# Mutating a minibinder against ribosomal RNA large subunit methyltransferase H

The target is ribosomal RNA large subunit methyltransferase H from Eubacteriales, possibly one domain of it: MRIEILCVGKMKDGYFKAAQKEYLKRLSAFGKVDVVEIPDAPIPDHASEKECIEILRKEGEKLLAGMKKDTYFILLDVKGKDMDSVEFSETIKSLMVSGQSHLTFAIGGSLGVSQEVRNKAHLRLSLSSMTFTHNMTRVILLEQVYRAFSIINNRTYHK

The starting design is a 64-residue minibinder: SIAAEILAHAEGSEDGLLLRVFAMQVAESNGRISREEVARQLRWMAKKFGSDSFEELLERVRRQ

A model of the two together, with the target as the first chain:
């Protein structure tokens, strides 16, 4: 199983970067996991609705262009499906059993994502209605992915 | 402080990495993240991840 995490925006804070590096190290025991940062567009002060739509369109093009052709696309979306770690692990295991070898997670920028990106997702995953920062959202996603694979592999070992 | 409480709880925990990141974010907020907001985020983490460590910390944060 190969996983790519596409994030709009760059993570600059040292403690977030250190956590990301540690999670990627832990995840390497289960498969190939990469974080790919997509450049965000600057948002003008007092940006109009039209300006925001164009920013979202451009960011969406980059996100979709960064995805492998046969990937299973999971979008982080506040209105998406809320799953605990067990439910999420079973979803991932089901994809593996069905022959899916590539997953892509996408995290949008500060404006979210375009409707086109939302429409292309195979699964929309909610990390909560909570107000998490973009950097914290990425760390929480990494933790959720790590737990899912830990659950999958623990069941494999015990059988 | 709240951040110190979270960081102390993180030592030896399976959730330690996430809790350390959370503690650092709370510390850098300089009080902009209230004790009540910390409790809300811990409650969400406990539900999302199903771990006793988040529930234990939540209980301690609420008592103060």
């Amino acid at each position: 199983m190969r996983i790519e995490i596409l994030c709009v925006g760059k993570m600059k804070d040292g403690y977030f970067k250190a956590a990301q590096k540690e999670y990627l190290k832990r995840l390497s025991a289960f498969g190939k996991v990469d974080v790919v940062e997509i450049p965000d567009a600057p948002i003008p002060d007092h940006a109009s609705e039209k300006e925001c739509i164009e920013i979202l369109r451009k960011e969406g093009e980059k996100l979709l262009a960064g995805m492998k052709k046969d990937t299973y696309f999971i979008l982080l979306d506040v209105k998406g499906k809320d799953m605990d770690s067990v439910e999420f692990s079973e979803t991932i295991k089901s994809l593996m059993v069905s022959g899916q070898s590539h997953l892509t997670f996408a995290i949008g920028g500060s404006l979210g994502v375009s409707q086109e990106v939302r429409n292309k997702a195979h699964l929309r995953l909610s990390l909560s209605s909570m107000t998490f920062t973009h950097n914290m959202t990425r760390v929480i996603l990494l933790e959720q992915v790590y737990r899912a694979f830990s659950i999958i592999n623990n069941r494999t070992y015990h059988k | 402080s709240i951040a110190a409480e979270i960081l102390a709880h993180a030592e030896g925990s399976e959730d330690g990495l996430l809790l350390r990141v959370f503690a650092m974010q709370v510390a850098e907020s300089n009080g902009r993240i209230s004790r009540e907001e910390v409790a809300r985020q811990l409650r969400w983490m406990a539900k999302k991840f199903g771990s006793d460590s988040f529930e234990e910390l939540l209980e301690r944060v609420r008592r103060q």

The target site combines nonpolar residues, including Phe16, Phe132, Met136, Val139 and Ile140, with charged ones such as Arg26, Asp84, Glu143 and Arg147. The binder meets it mainly with helices 2 and 3.

Every structure and binding outcome here is a computational prediction, and none comes from an experiment. Each variant is made from and compared with the incumbent, the best design so far. Mutations always refer to the binder.

## Glu28Tyr, Ser51Gln, Phe54Asp

Problem: What do Glu28Tyr, Ser51Gln and Phe54Asp do to the starting design?

Solution: They are predicted to be very harmful. Originally, Glu28 in helix 2 hydrogen-bonds to target Tyr15, while loop residue Ser51 and Phe54 in helix 4 graze target Arg147. The variant cannot be placed reliably, so its contacts offer no explanation.

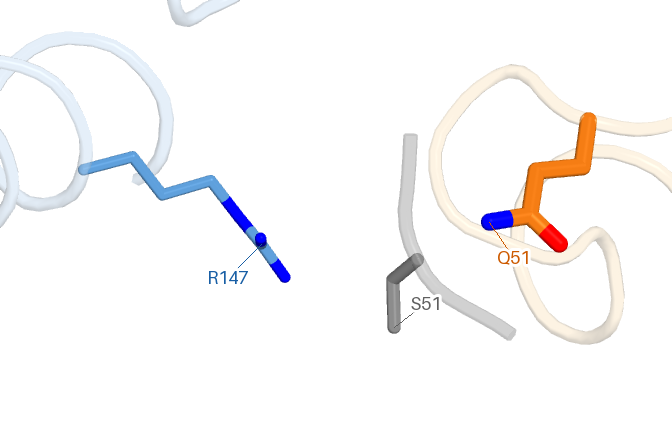
Ser51Gln is overlaid on the earlier pose, with the old side chain gray, the new one orange and target Arg147 blue. The close-ups each come from a single predicted structure, whose polar contacts are dashed; the text counts only contacts that most of the models share.

## Leu18Phe, Lys48Leu, Gly50Arg

Problem: How do Leu18Phe, Lys48Leu and Gly50Arg fare?

Solution: This set is predicted to be helpful and makes the new incumbent. In helix 2, Phe18 extends leucine's contact with target Glu143 to nonpolar Met136, Val139 and Ile140. In helix 3, Leu48 gives up a salt bridge to target Asp82 and hydrogen bonds to the Met83 and Ser126 backbones, but meets target Gln144. Loop residue Arg50 pairs with target Asp84 and lies against Val86, where glycine has no lasting contact. The mutations share the credit.

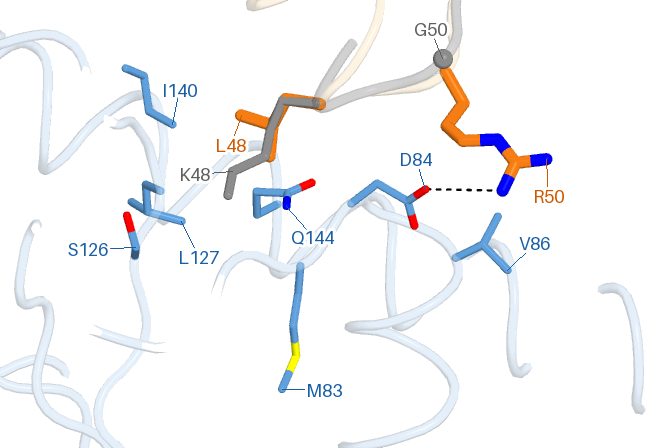
Lys48Leu and Gly50Arg appear with target Asp84, Val86 and Gln144.

## Phe22Ile, Met24Leu, Trp44Tyr

Problem: What follows from Phe22Ile, Met24Leu and Trp44Tyr?

Solution: The predicted effect is harmful. In helix 2, Ile22 loses most of the ring's contact with target Met136, while Leu24 stays against target Tyr15. In helix 3, Tyr44 hydrogen-bonds to the target backbone at Leu127 and Ser128 but leaves Phe132 and Ile140. The polar gains may not repay the lost packing.

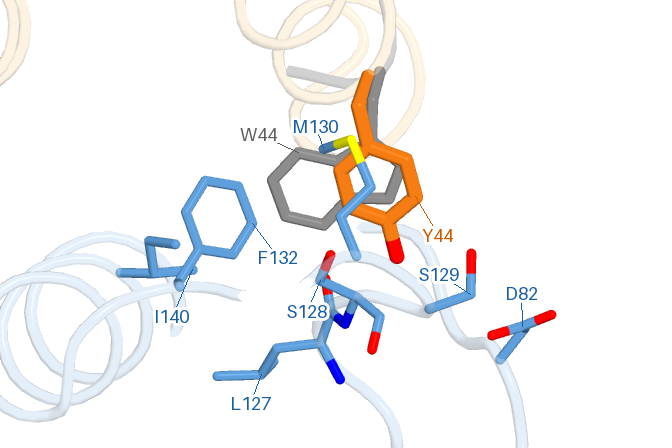
Trp44Tyr is shown with target Leu127, Ser128, Phe132 and Ile140.

## Gln41Leu, Leu48Asn, Arg50Tyr

Problem: Where do Gln41Leu, Leu48Asn and Arg50Tyr lead?

Solution: Together they are predicted to be strongly harmful. Leu41 in helix 3 loses target Met130, and Asn48 shifts from target Gln144 to Asp84. Tyr50 hydrogen-bonds to that aspartate but, being uncharged, cannot keep the salt bridge, a plausible cost.

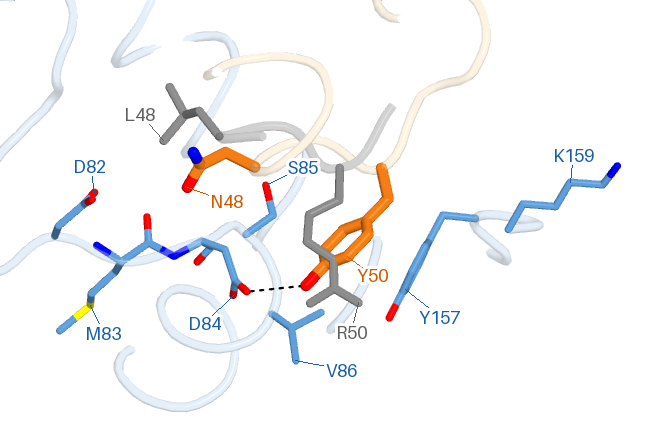
Leu48Asn and Arg50Tyr appear with target Asp84, Ser85 and Val86.

## Met24Val, Glu28Gln

Problem: What happens with Met24Val and Glu28Gln?

Solution: The pair is predicted to be helpful and is carried forward. Val24 still rests on target Tyr15. Glu28 hydrogen-bonds to that tyrosine but sits near negatively charged target Asp13, whereas neutral Gln28 bonds to the aspartate itself. Relief of charge repulsion may contribute.

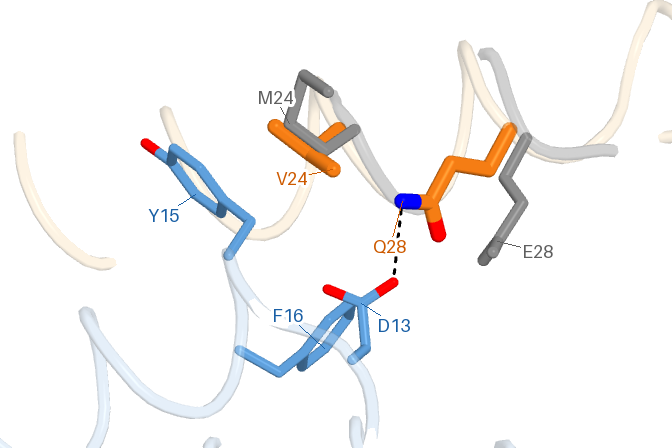
Glu28Gln and Met24Val are drawn with target Asp13, Tyr15 and Phe16.

## Asp15Lys, Phe18Pro, Lys47Tyr

Problem: How does the incumbent take Asp15Lys, Phe18Pro and Lys47Tyr?

Solution: These are predicted to be severely harmful, and no dependable placement emerges. Reversing the charge of loop residue Asp15 presumably breaks its salt bridge to target Arg147. Proline removes the ring that meets target Met136 and Ile140 and may distort helix 2. Lys47 in helix 3 has only a glancing contact with target Asp84 to lose.

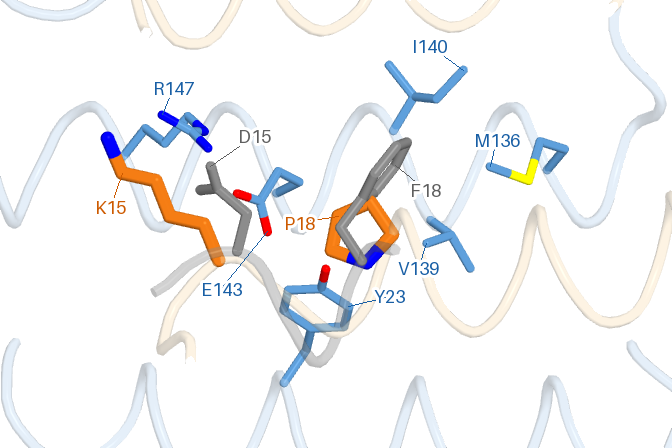
Phe18Pro and Asp15Lys are overlaid on the earlier pose beside target Met136, Glu143 and Arg147.

## Phe18Tyr, Lys47His, Leu48Asn, Arg50Val

Problem: What comes of Phe18Tyr, Lys47His, Leu48Asn and Arg50Val?

Solution: The combination is predicted to be very harmful. Tyr18 keeps the same largely nonpolar neighbours, which may suit its hydroxyl poorly, and His47 stays marginal. Asn48 loses target Gln144, and Val50 cannot pair with target Asp84.

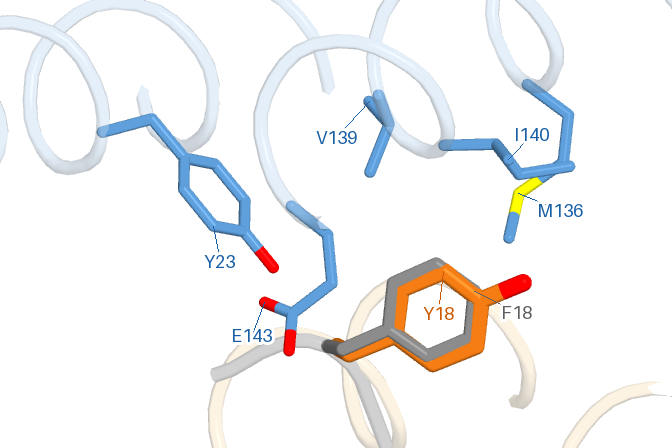
Phe18Tyr appears among target Met136, Val139, Ile140 and Glu143.

## Leu17Glu, Trp44Tyr

Problem: What is the effect of Leu17Glu with Trp44Tyr?

Solution: It is predicted to be strongly harmful. Leu17 in helix 2 lies against target Glu22, Tyr23 and Arg26, and glutamate exchanges all that packing for a salt bridge to the arginine. Tyr44 again bonds to the target backbone, this time leaving target Ser129 and Met130. Charge pairing may be a poor substitute for leucine's fit.

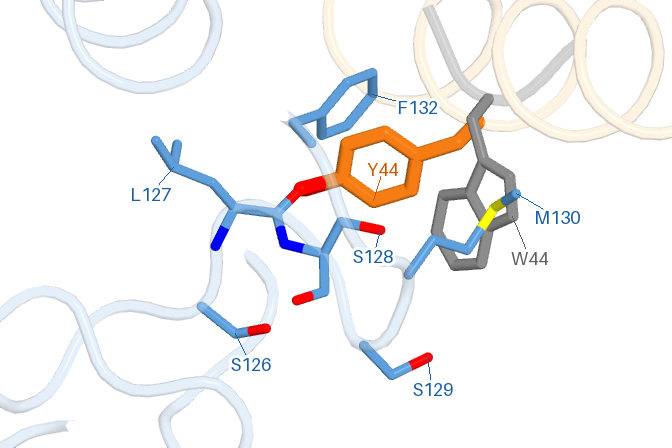
Trp44Tyr is drawn with target Leu127, Ser128, Met130 and Phe132.

## Leu17Met, Glu37Ala, Arg40Lys

Problem: How do Leu17Met, Glu37Ala and Arg40Lys compare with the incumbent?

Solution: They are predicted to be harmful. Met17 keeps leucine's partners. In helix 3, Ala37 drops a faint contact with target Met130, while Lys40 settles against it. These contacts do not explain the decline.

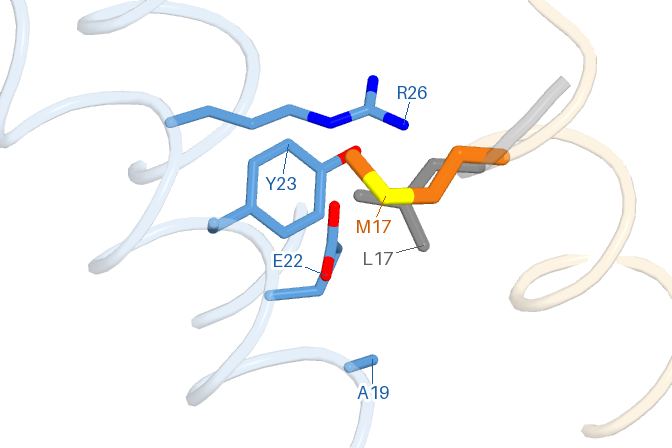
Leu17Met is shown with target Ala19, Glu22, Tyr23 and Arg26.

## Arg20Ala, Val21Ser, Gln25Phe, Met45Leu

Problem: What do Arg20Ala, Val21Ser, Gln25Phe and Met45Leu bring?

Solution: The group is predicted to be helpful, and all four join the incumbent. In helix 2, Ala20 removes a positive charge near target Arg26. Ser21 trades packing against target Phe16, Met136 and Val139 for hydrogen bonds to target Tyr15. Phe25 reaches beyond target Met136 to Phe132 and Thr133, while Leu45 in helix 3 moves from target Phe132 to Ile140. Less repulsion, new hydrogen bonds and broader aromatic packing could all contribute.

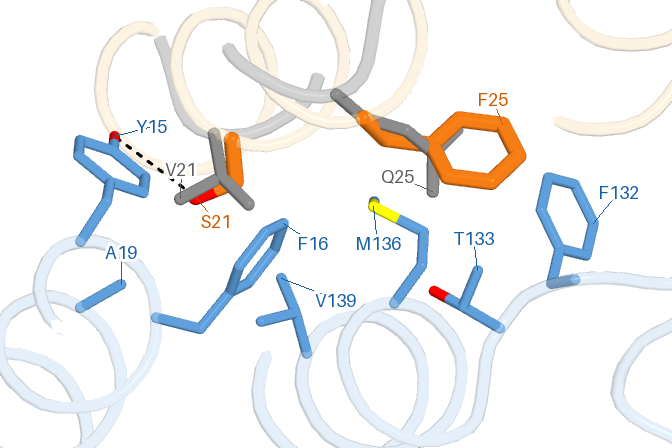
Val21Ser and Gln25Phe appear with target Tyr15, Phe132, Thr133 and Met136.

## Phe18Leu, Phe25Met, Gln41Lys, Trp44Ser

Problem: What results from Phe18Leu, Phe25Met, Gln41Lys and Trp44Ser?

Solution: They are predicted to be harmless, with no clear gain, so the incumbent stays. Leu18 loses target Met136 and Val139, while Met25 keeps the ring's partners. Lys41 adds a hydrogen bond to the backbone of target Thr131. Ser44 leaves target Leu127 and Phe132 but bonds to Ser128. Gains and losses may cancel.

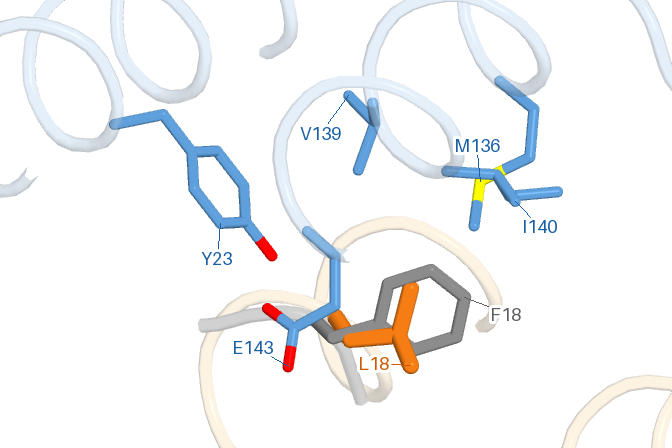
Phe18Leu is drawn with target Met136, Val139, Ile140 and Glu143.

## Ser21Val, Phe25Met, Arg50Leu

Problem: How do Ser21Val, Phe25Met and Arg50Leu turn out?

Solution: A very harmful effect is predicted. Val21 packs against target Phe16 and Val139 instead of bonding to Tyr15, and Met25 retains only target Met136. Leu50 forfeits the salt bridge to target Asp84. Since Met25 is tolerated in the previous variant, the lost polar contacts are the likelier cause.

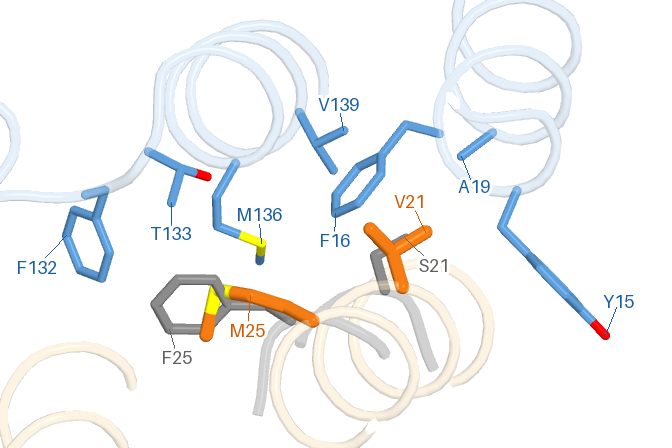
Ser21Val and Phe25Met appear with target Tyr15, Phe16, Phe132 and Met136.

## Glu37Leu, Arg40Lys

Problem: What changes with Glu37Leu and Arg40Lys?

Solution: The pair is predicted to be neutral and is not kept. Neither original residue holds a steady contact. Leu37 now brushes target Met130 and Lys40 rests on it, apparently adding little at this edge of the interface.

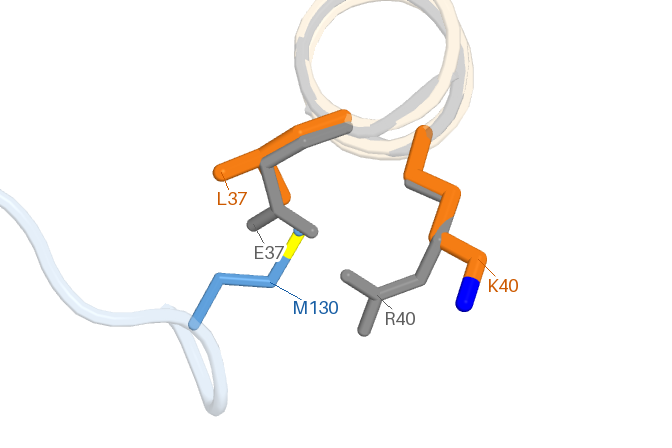
Glu37Leu and Arg40Lys are shown with target Met130.

## Val24Leu, Phe25Val, Ser53Gln

Problem: Where do Val24Leu, Phe25Val and Ser53Gln take the design?

Solution: They are predicted to be severely harmful. Leu24 keeps target Tyr15 and Phe16, and position 53 in helix 4 stays out of steady contact. Val25 touches target Phe16 and Met136 but loses Phe132 and Thr133, perhaps because it is too short to span that patch.

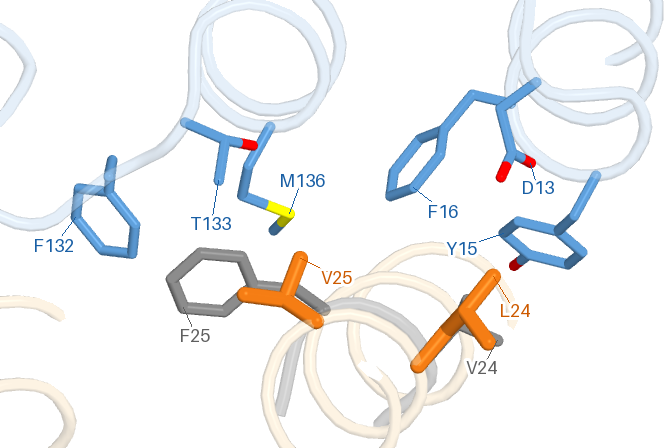
Phe25Val and Val24Leu appear with target Tyr15, Phe16, Phe132 and Met136.

## Glu14Pro, Phe18Leu, Trp44Ser

Problem: What do Glu14Pro, Phe18Leu and Trp44Ser do together?

Solution: This set is predicted to be harmless but does not displace the incumbent. Pro14 sheds only faint loop contacts. Leu18 packs against just target Glu143, and Ser44 replaces tryptophan's packing with a hydrogen bond to target Ser128. Binder Ser21, Leu45 and Phe49 pick up target Met136, Phe132 and Ile140 respectively, which may compensate.

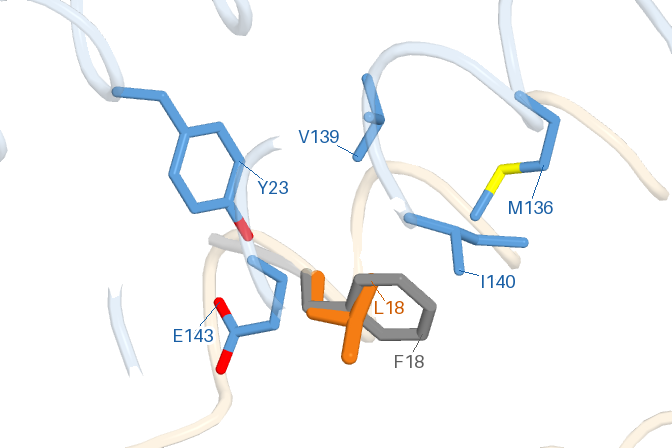
Phe18Leu is shown beside target Tyr23, Met136, Ile140 and Glu143.

## Leu45Trp, Leu48Asn

Problem: How does Leu45Trp fare alongside Leu48Asn?

Solution: The two are predicted to be harmful. Trp45 adds target Phe132 to its contact with Ile140. Asn48 again leaves target Gln144 for Asp84, and binder Arg50 stops packing against that aspartate. Every Asn48 variant declines, which casts suspicion on it without isolating it.

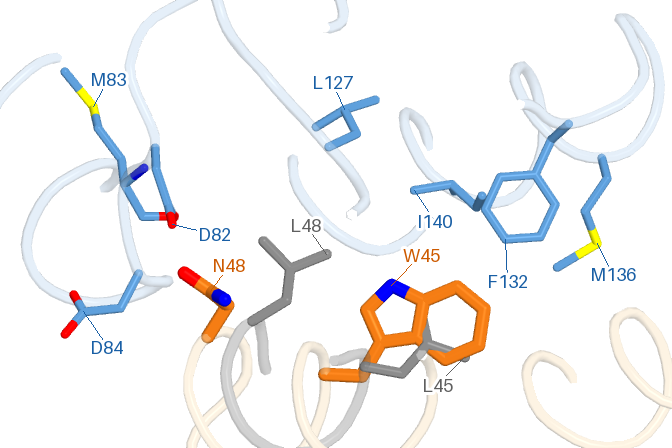
Leu48Asn and Leu45Trp are drawn with target Asp84, Phe132 and Ile140.

## Phe18Leu, Leu48Lys

Problem: What if Phe18Leu and Leu48Lys restore two starting residues?

Solution: The reversal is predicted to be harmful. Leu18 keeps only target Glu143. Lys48 regains its salt bridge to target Asp82 and still touches Gln144, but binder Arg50 loses its packing against target Asp84. Because Leu18 is tolerated elsewhere, lysine is the likelier liability, perhaps through the cost of stripping water from its charge.

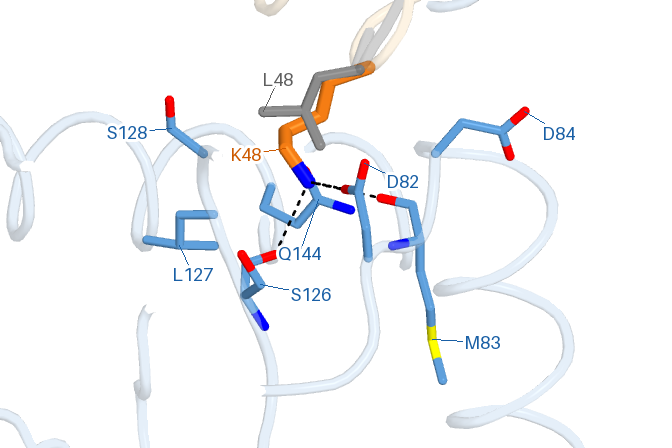
Leu48Lys appears with target Asp82, Asp84, Leu127 and Gln144.

## Val24Phe, Phe49Tyr

Problem: What follows from Val24Phe and Phe49Tyr?

Solution: A strongly harmful outcome is predicted. Phe24 extends to target Asp13, and binder Ser21 loses a hydrogen bond to target Tyr15. In helix 3, Tyr49 retains target Glu143, Gln144 and Arg147 and adds a bond to the Ile140 backbone. Crowding or a buried hydroxyl may outweigh the extra contacts.

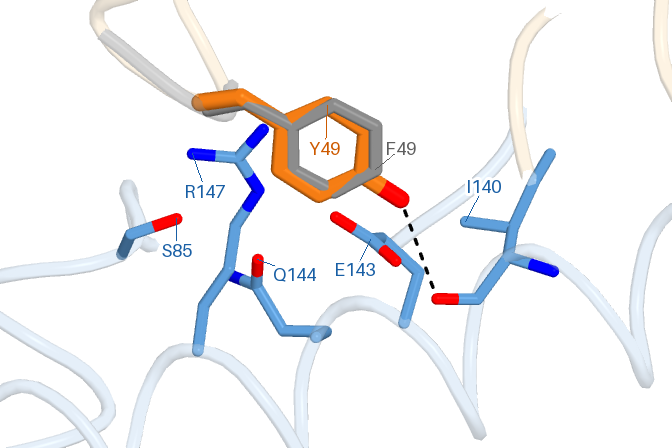
Phe49Tyr is shown with target Ile140, Glu143, Gln144 and Arg147.

## Ser21Asp, Val24Ile

Problem: What is the effect of Ser21Asp with Val24Ile?

Solution: It is predicted to be very harmful. Asp21 still hydrogen-bonds to target Tyr15 but loses the backbone bond and brings a charge against nonpolar target Val139, probably at a cost. Ile24 loses target Phe16, and binder Phe49 slips from target Gln144.

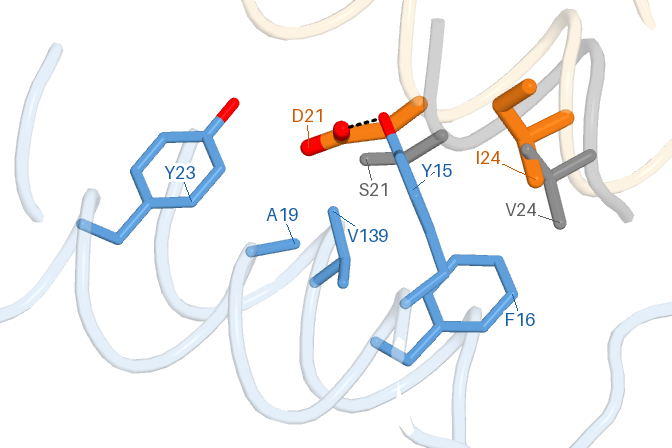
Ser21Asp and Val24Ile appear with target Tyr15, Phe16 and Val139.

## The final design

The best design carries Leu18Phe, Arg20Ala, Val21Ser, Met24Val, Gln25Phe, Glu28Gln, Met45Leu, Lys48Leu and Gly50Arg. It is predicted to be far better than the start, and its interface is modelled with confidence.

Its sequence is: SIAAEILAHAEGSEDGLFLASFAVFVAQSNGRISREEVARQLRWLAKLFRSDSFEELLERVRRQ

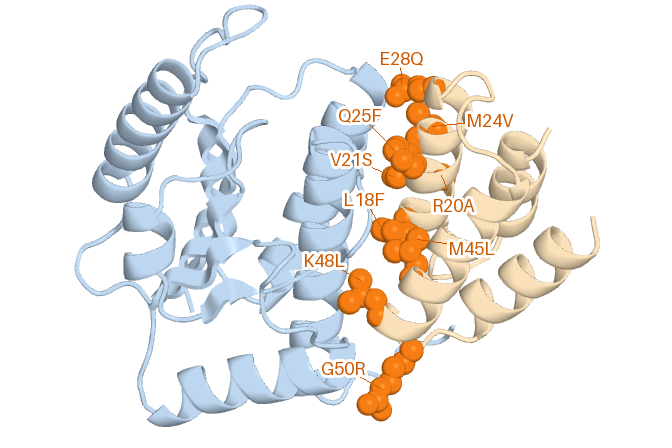
The final complex shows the target in pale blue and the binder in pale orange, with side chains that differ from the start as orange spheres.

## What this target wants from a binder

Because mutations come in groups, each preference is an inference. In binder helix 2, the predictions favor nonpolar packing: Leu17 against target Tyr23 and Arg26, Phe18 against target Met136 to Glu143, and Phe22 and Phe25 around target Met136. Near target Asp13, Tyr15 and Phe16, they favor small polar Ser21, compact Val24 and neutral Gln28 on the binder.

In helix 3 and the following loop, they favor Leu45 against target Ile140, Leu48 and Phe49 against target Gln144, and Arg50 paired with target Asp84. Every variant that replaces this arginine fares far worse. Binder Asp15 supplies another salt bridge, to target Arg147. Binder positions 37 and 40 appear more forgiving, and Leu18 with Ser44 is tolerated.

The predictions disfavor like charges near target Asp13, Arg26 and Arg147. On the binder, they also disfavor variants with glutamate or methionine at 17, proline or tyrosine at 18, aspartate at 21, residues larger than valine at 24, valine at 25, tyrosine at 44 or 49, and asparagine or lysine at 48.